A binder for this site on an amino acid ABC transporter substrate-binding protein faced a mixed chemical problem. Aromatic and aliphatic side chains lay among charged ones, and much of the surface consisted of loops, whose backbone groups generally need hydrogen-bond partners once water is displaced.

Target sequence: MTAMMCLALPLLAQAGDTLGKIRKTQTLVIGIRETAPFSYTDENKQPLGYSVDLCMKVADAIKKELKMPAMKIQFYSVDSTTRFSALLEDKIDLECGSTTNNAERRKKVAFTIPHFFSSVRALVKADSGIKNWPQLRNRTVVTTKSTTTVKLLNDRNDTSSLNIKLVEGNSDQDSFRMVEEGKADAFPMDDVLLYSLRAESKAPASFAIVGDPLSIEPYSIMMRKDDPAFKKIVDNEMLRLIHENEIYRIYEKWFTKPIPPKNINMNMSMGFLLRDSLRFPTDQVAD

Starting minibinder sequence: KIFEDYKNGKISLAQLLIFLQAYVLKVSEEEFEDILEEAEKKGISKEDLRKYIRDQLKDEEEHLKKGQPVYEISEKVRRFFAKILEEE

Predicted structure:
């Protein structure tokens, strides 16, 4: 028996047979991380959020497609780095959070149509006097490891001669804490995540979100690459949610109404870019 | 490329504007005229772009007047939009 036959079999299993995995395990595994209001856990450790609700709808669609009404749903905690490895190592089947869909990431994973758009701005202490990116010259700046913001800041640092001392936090909460504690002067990140972190903090008025927006960050549900049967089920459910107006109700639940645990209201009615993107949905992004 | 994708029906006008804003954020302002020349060469309707741009600006203004967080349009993108809006 030749080694080439054995190598071919594992490679085919790696080529995205998520439906086969679900049939065998009777379980869909959903990756979650702490990125309120998209994905997080409440005081009872129950998963919740805008992206989680979308993925629960996808779970229902998978149950129907496979005729598996008793399919179990397991949640698996990931962070900004492990979200990718957990998917590629079959520890999760979907990641339902605030992951930016871009061409570089599509080399390794697949994404559904976007469900949110954000932009990179910076969280600072309100009394710091920092109002825009040039004032970060020679400052210590933290952002969260394995995010699109790391590359964005490195590129800007190279082209703008700001001489930013860039450090990487282990989580958005860790990065926020570094600014809170004075260990960093600014935390650049997706603006919606900064709004949420500030609103949940002990002293929201102590922080400002500043800086001219640097990017457009489309968020999509993430799944294994090269798995057209699974992607079709996921994409079709996202299309159904749009066509039947369910996605708009789910959006309002998380962005224009009080949300757990502190009953904050994001007060973010759906903006023009997302509203029009949902009217003409596609999974294409700028390459 | 994005102009060709729009002309060929692969992306909508909404997606074209999103991709255009994303591209504008990445390039120097010296490239703005090159972008506009390419749009004209590809036959992109400037009036369709103007209408869409005005809708986005109005939506942002309405959210900000209500004190609502919104995707805020970069000043760099606004300068690019201004070049499109002021052509007469």
């Amino acid at each position: 028996m030749t080694a080439m036959m054995c190598l071919a079999l594992p490679l085919l299993a790696q080529a995205g047979d998520t439906l086969g995995k679900i049939r065998k395990t009777q379980t869909l595994v959903i990756g979650i991380r702490e990125t309120a209001p998209f994905s997080y856990t409440d005081e009872n450790k129950q998963p919740l959020g805008y992206s989680v609700d979308l993925c629960m709808k996808v779970a229902d669609a998978i149950k129907k497609e496979l005729k598996m009404p008793a399919m179990k749903i397991q949640f698996y905690s990931v962070d900004s780095t492990t979200r990718f490895s957990a998917l590629l190592e079959d520890k999760i089947d979907l990641e339902c959070g605030s992951t930016t869909n871009n061409a570089e990431r599509r080399k390794k994973v697949a994404f559904t149509i976007p469900h949110f758009f954000s932009s990179v701005r910076a969280l600072v202490k309100a009394d710091s006097g920092i109002k825009n990116w040039p004032q970060l010259r020679n400052r210590t700046v933290v952002t969260t490891k394995s995010t699109t913001t790391v590359k964005l800041l490195n590129d800007r640092n190279d082209t703008s001669s700001l001489n930013i001392k860039l450090v990487e936090g282990n989580s958005d909460q860790d990065s926020f804490r570094m600014v809170e504690e004075g260990k960093a002067d600014a935390f650049p990140m997706d603006d919606v995540l900064l709004y949420s972190l500030r609103a949940e903090s002990k002293a929201p008025a102590s922080f400002a979100i500043v800086g001219d927006p640097l990017s457009i960050e489309p968020y999509s549900i993430m799944m294994r690459k090269d798995d057209p049967a699974f992607k079709k089920i996921v994409d079709n459910e996202m299309l159904r949610l749009i066509h039947e107006n369910e996605i708009y109700r789910i959006y309002e639940k998380w962005f224009t109404k009080p949300i757990p645990p502190k009953n904050i209201n994001m007060n973010m009615s759906m903006g023009f870019l997302l509203r029009d993107s949902l009217r003409f949905p596609t999974d294409q992004v700028a390459d | 490329k994005i102009f060709e994708d729009y002309k060929n029906g692969k992306i909508s006008l909404a997606q074209l504007l999103i991709f255009l804003q994303a591209y504008v954020l990445k390039v120097s302002e010296e490239e703005f005229e090159d972008i506009l020349e390419e749009a004209e060469k590809k036959g992109i309707s400037k009036e369709d772009l103007r209408k869409y741009i005005r809708d986005q600006l109005k939506d942002e203004e309405e959210h900000l007047k209500k004190g609502q967080p919104v995707y805020e349009i970069s000043e760099k993108v606004r300068r690019f939009f201004a070049k499109i809006l002021e052509e007469e």

All structures and outcomes described here were computed, and none was tested experimentally. The binder had 88 residues, and every residue named with a higher number belonged to the target. Each design was compared with the baseline, the best design up to that point.

The predicted effect of Gly67Met on affinity was strongly detrimental. Gly67, in a binder loop, had only grazed the target's Asn267, and the variant could not be placed reliably on the target. The loop may have needed glycine's backbone freedom or lacked room for methionine.

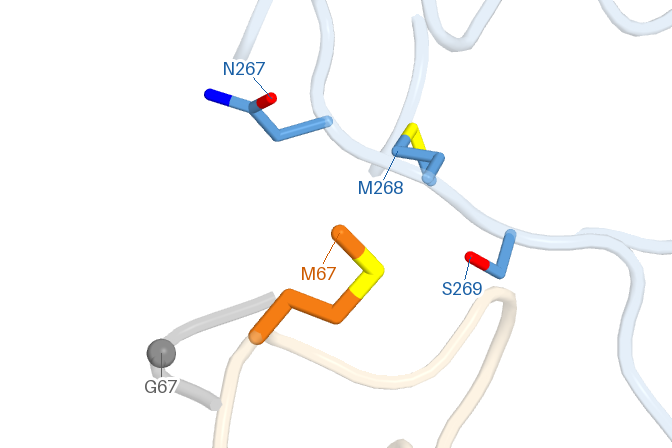
Gly67Met near target Asn267, Met268 and Ser269, with the old side chain gray, the new one orange and target residues blue. These views use one predicted model apiece and draw its polar contacts as dashes; only those that persist from model to model count as bonds in the text.

Next came Phe19Thr/Asp59Asn, and predicted affinity improved. In helix 2, Phe19 had rested against Gln284, Val285 and Ala286, whereas the smaller threonine met Ala286 and Asp287. In helix 4, Asn59 stayed against Phe272 but gave up the aspartate's Gly271 contact, its hydrogen bond to the Phe272 backbone and its salt bridge with Arg275. A neutral amide may have been cheaper to bury beside an aromatic ring, although this design could not separate the two changes. It became the baseline.

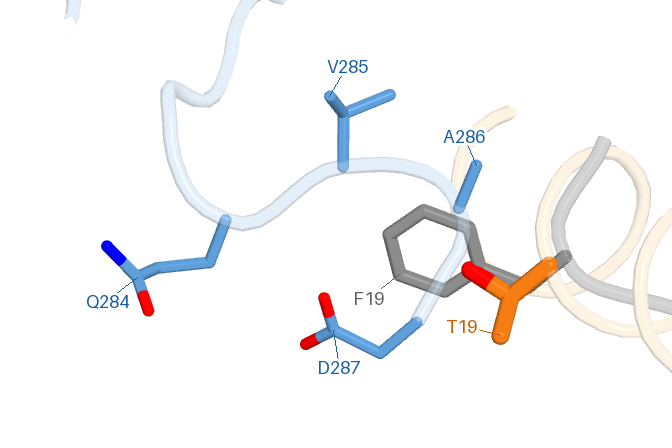
Phe19Thr beside target Gln284, Val285, Ala286 and Asp287.

The takeaway for Leu25Asp/Gln56Val was that modelled binding deteriorated sharply. Leu25 in helix 2 had covered Leu214, Ser215 and Ile216, but aspartate found no lasting partner. Val56 in helix 4 scarcely reached Phe272, where glutamine had packed, and the binder shifted on the target. A carboxylate probably suited the largely nonpolar patch poorly, though either change could have contributed.

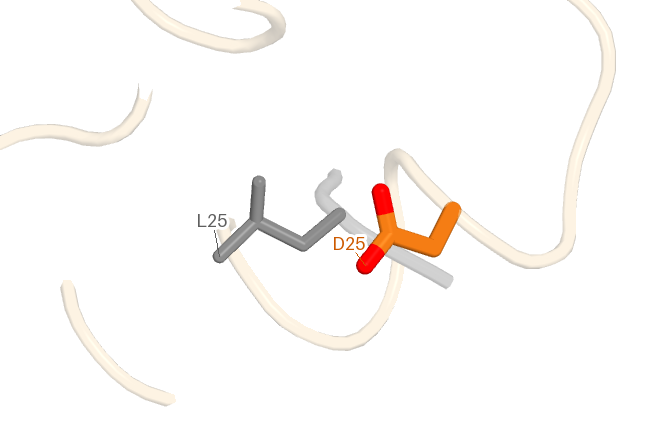
Leu25Asp, with the old binder laid onto the new pose and no target residue close enough to draw.

With Ala14Pro/Glu72Lys applied, binding was predicted to be roughly maintained. Proline in helix 2 kept alanine's contact with Asp276 and added Phe280. In the loop, Lys72 leaned on Pro213, while glutamate had only brushed that residue and Arg121. Losses elsewhere, including the contact of Tyr52 with Phe272, may have offset these gains. Neither change was kept.

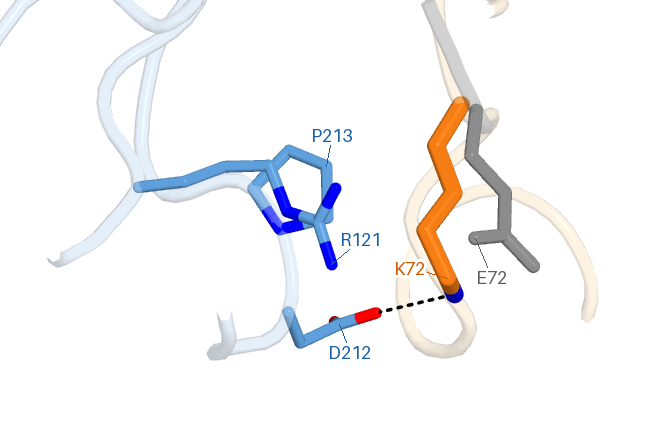
Glu72Lys near target Arg121, Asp212 and Pro213.

His63Gln left a binder that was predicted to be weaker. His63 in helix 4 had lain against Ser269, and glutamine instead hydrogen-bonded to the Met270 backbone, while Ser74 lost its bond to Asp212. The new bond apparently did not repay the loss of ring packing and the disturbance elsewhere.

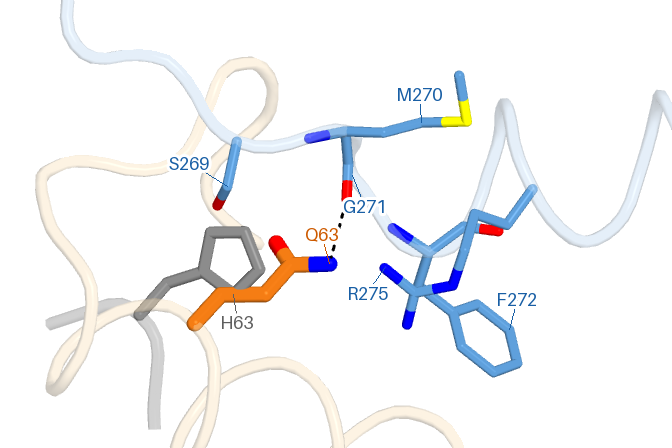
His63Gln beside target Ser269, Met270, Gly271, Phe272 and Arg275.

With Ser12Asp/Gln15Asp, the modelled complex seemed far more loosely bound. Loop residue Ser12 had touched Phe280, and Gln15 in helix 2 had hydrogen-bonded to the Phe280 backbone while resting on Thr282. No dependable arrangement emerged for the variant. Aspartate is shorter than glutamine and lacks its donor group, and two new negative charges near Asp276 may also have been unfavorable.

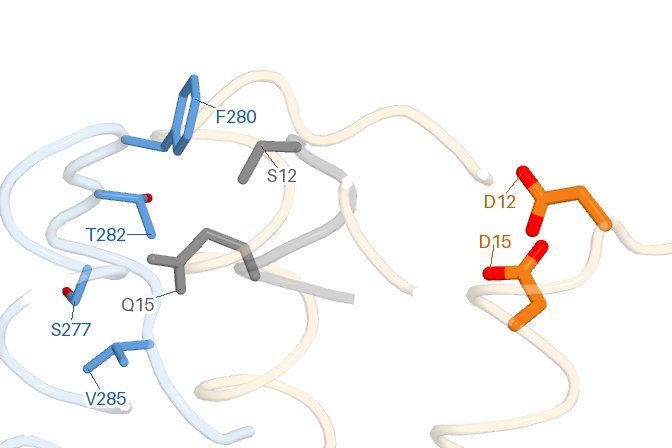
Ser12Asp/Gln15Asp laid onto the earlier design's pose, near target Ser277, Phe280, Thr282 and Val285.

For Gln15Ile/Glu60Asp, the expected effect on affinity was severely detrimental. The binding geometry became uncertain. Glu60 in helix 4 had held no persistent target contact, whereas an isoleucine side chain at position 15 could not hydrogen-bond to Phe280. Suspicion again fell on the loss of Gln15, although it was never changed alone.

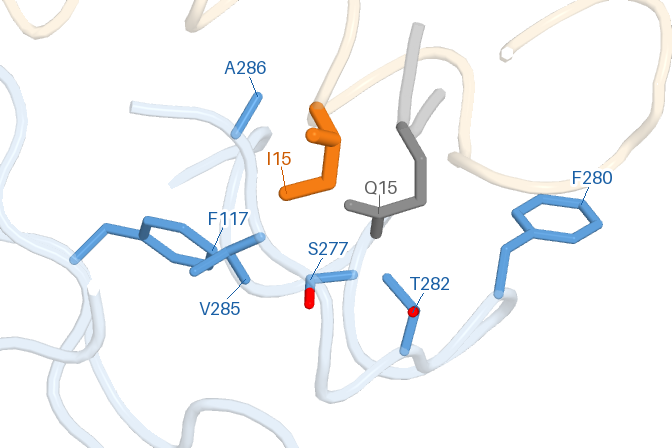
Gln15Ile among target residues including Phe117, Ser277, Phe280 and Thr282.

Glu88Arg followed, and computed affinity worsened greatly. The binder's terminal glutamate had made no stable contact with the target, yet the variant had no convincing bound position. The contacts did not explain this result.

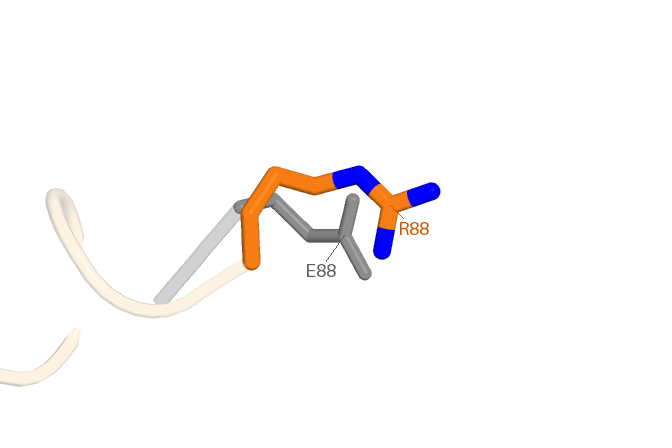
Glu88Arg, with no target residue near enough to be shown.

The lesson of Gln68Lys/Glu75Arg was that predicted binding deteriorated badly. Loop residue Gln68 had hydrogen-bonded to Ser269, and Glu75 in helix 5 had packed against Asp212 and bonded to it through its own backbone. Arginine might look attractive beside an aspartate, but the variant could not be positioned with confidence. The long cationic side chains may have disrupted these closely fitted polar contacts.

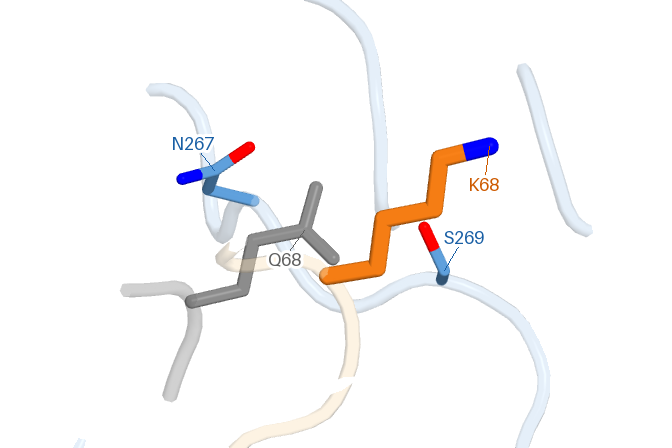
Gln68Lys laid onto the earlier design's pose, beside target Asn267 and Ser269.

With Ala39Ile applied, binding was predicted to be enhanced. Position 39, in helix 3, had no sustained contact with the target before or after, so the interface offered no direct explanation. The larger hydrophobic side chain perhaps improved packing within the binder. This design became the baseline, with Thr19 and Asn59 carried forward.

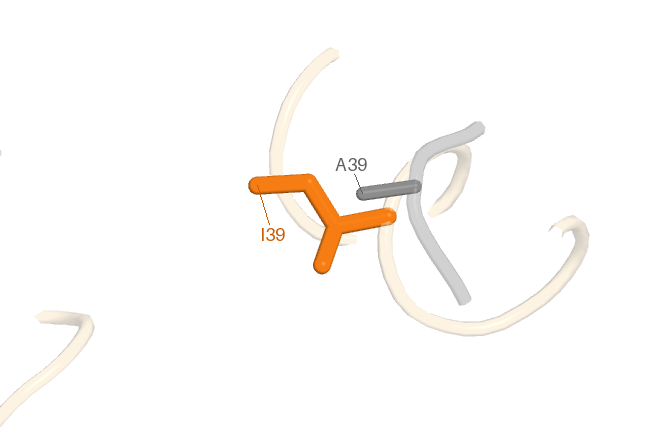
Ala39Ile, with no target residue within drawing distance.

Asn59Asp made the design a weaker binder in the prediction. In this baseline, Asn59 both packed against Phe272 and hydrogen-bonded to its backbone. Aspartate kept those interactions and regained Gly271 and the Arg275 salt bridge, while Ala22 lost touch with Ile216. This reversal isolated a preference for asparagine, possibly because stripping water from a carboxylate cost more than the salt bridge returned.

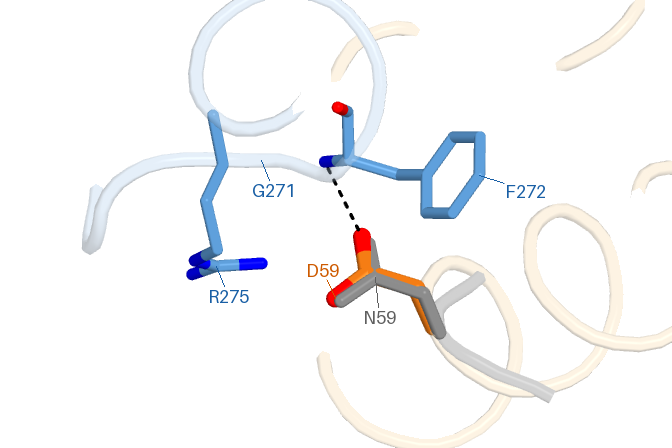
Asn59Asp beside target Gly271, Phe272 and Arg275.

With Tyr52Lys/Tyr71Phe, the computed complex appeared much more loosely bound. Tyr52 in helix 4 had packed against Phe272, and Tyr71 in the loop against Met268, but the variant's placement was too uncertain to assign new contacts. Lysine replaced an aromatic ring with a flexible charged chain, while phenylalanine removed only a hydroxyl. This design alone could not apportion the loss.

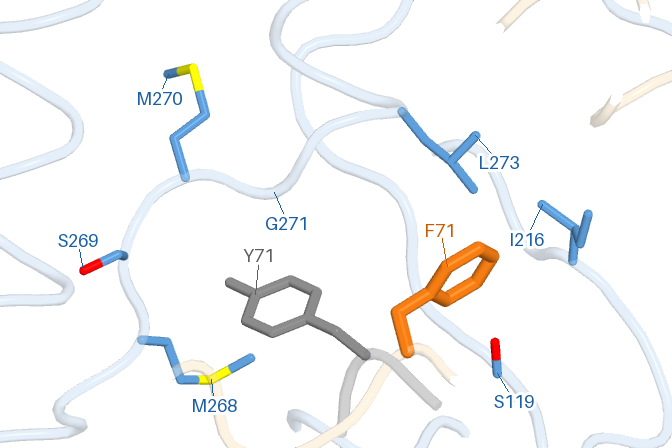
Tyr71Phe among target residues including Ser119, Ile216, Met268 and Leu273.

The modelled effect of Asn59Asp/Tyr71Phe on affinity was detrimental. Asp59 kept the Phe272 interactions and added Gly271, this time without a salt bridge. Phe71 exchanged Met268 for Phe117, Ser118, Ser119, Ile216 and Leu273, while Leu25 lost its backbone hydrogen bond to Arg156. The outcome resembled that of Asn59Asp alone, suggesting that the broader packing of Phe71 brought little benefit, and that Tyr52Lys had driven the preceding design's larger loss.

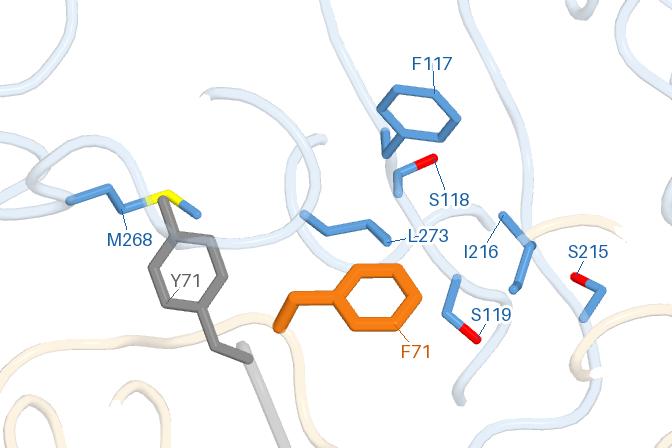
Tyr71Phe with target Phe117, Ser118, Ser119, Ser215, Ile216, Met268 and Leu273.

Then came Ala22Ser/Tyr52Lys, and predicted affinity worsened steeply. No trustworthy bound structure resulted. Ala22 in helix 2 had sat against Ile216, a nonpolar partner probably ill suited to a hydroxyl, and the ring of Tyr52 was again removed from Phe272. Both designs containing Lys52 thus fared very poorly, which implicated that change without isolating it.

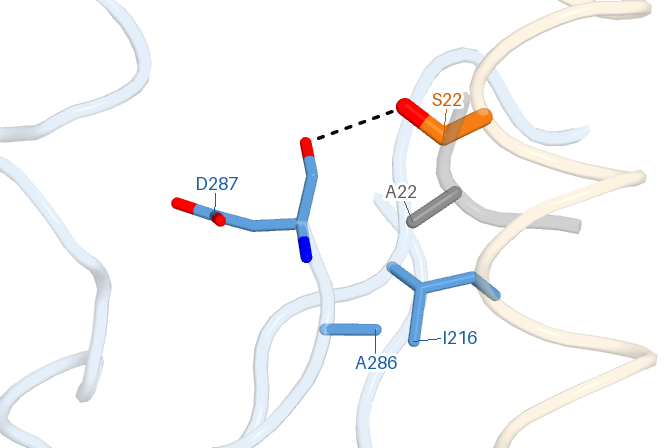
Ala22Ser near target Ile216, Ala286 and Asp287.

The takeaway for Ala14Pro was that computed binding held about steady. Alanine had only skimmed Asp276 and Phe280, and proline settled against both. Asp55 gained a salt bridge with Arg275, but it and Tyr52 lost contact with Phe272, so gains and losses plausibly cancelled. The baseline stood.

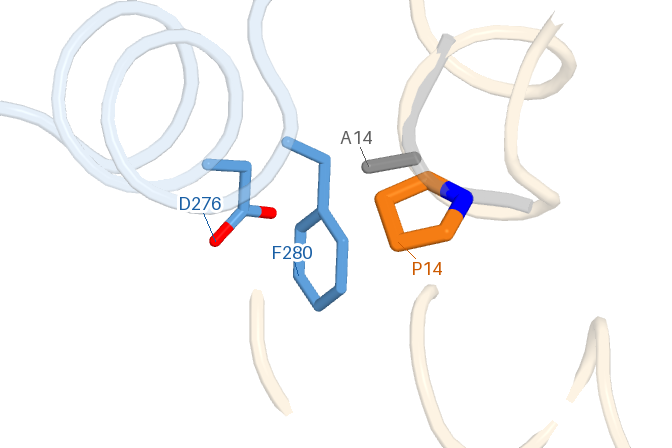
Ala14Pro beside target Asp276 and Phe280.

The best design overall carried Phe19Thr/Ala39Ile/Asp59Asn. It was predicted to bind far better than the starting design, and its interface was modelled with confidence.

Final sequence: KIFEDYKNGKISLAQLLITLQAYVLKVSEEEFEDILEEIEKKGISKEDLRKYIRDQLKNEEEHLKKGQPVYEISEKVRRFFAKILEEE

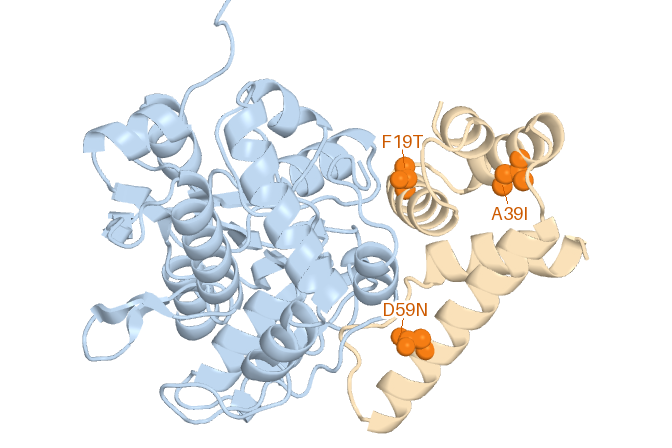
The whole final complex, with the target pale blue, the binder pale orange and the side chains of Phe19Thr/Ala39Ile/Asp59Asn as orange spheres.

The predictions favored a binder that engaged this target through three regions. Along helix 2, they favored an amide at position 15 able to reach the Phe280 backbone, and nonpolar side chains at 22 and 25 against Ile216. Along helix 4, they favored surrounding Phe272 with aromatic Tyr52, Gln56 and neutral Asn59, with the ring of His63 against Ser269. Beyond that helix, the best design retained flexible Gly67, Gln68 bonded to Ser269, Tyr71 on Met268, and Ser74 and Glu75 at Asp212.

Single changes supported Asn59, His63 and Gly67, as well as Ile39 and Glu88 away from the interface, and showed that proline was tolerated at 14. The evidence for other tested positions, including Thr19, came from paired changes and was less certain. The predictions argued against putting charges in place of nonpolar packing or neutral hydrogen-bonding groups, and against aspartate at 59 even when it offered a salt bridge.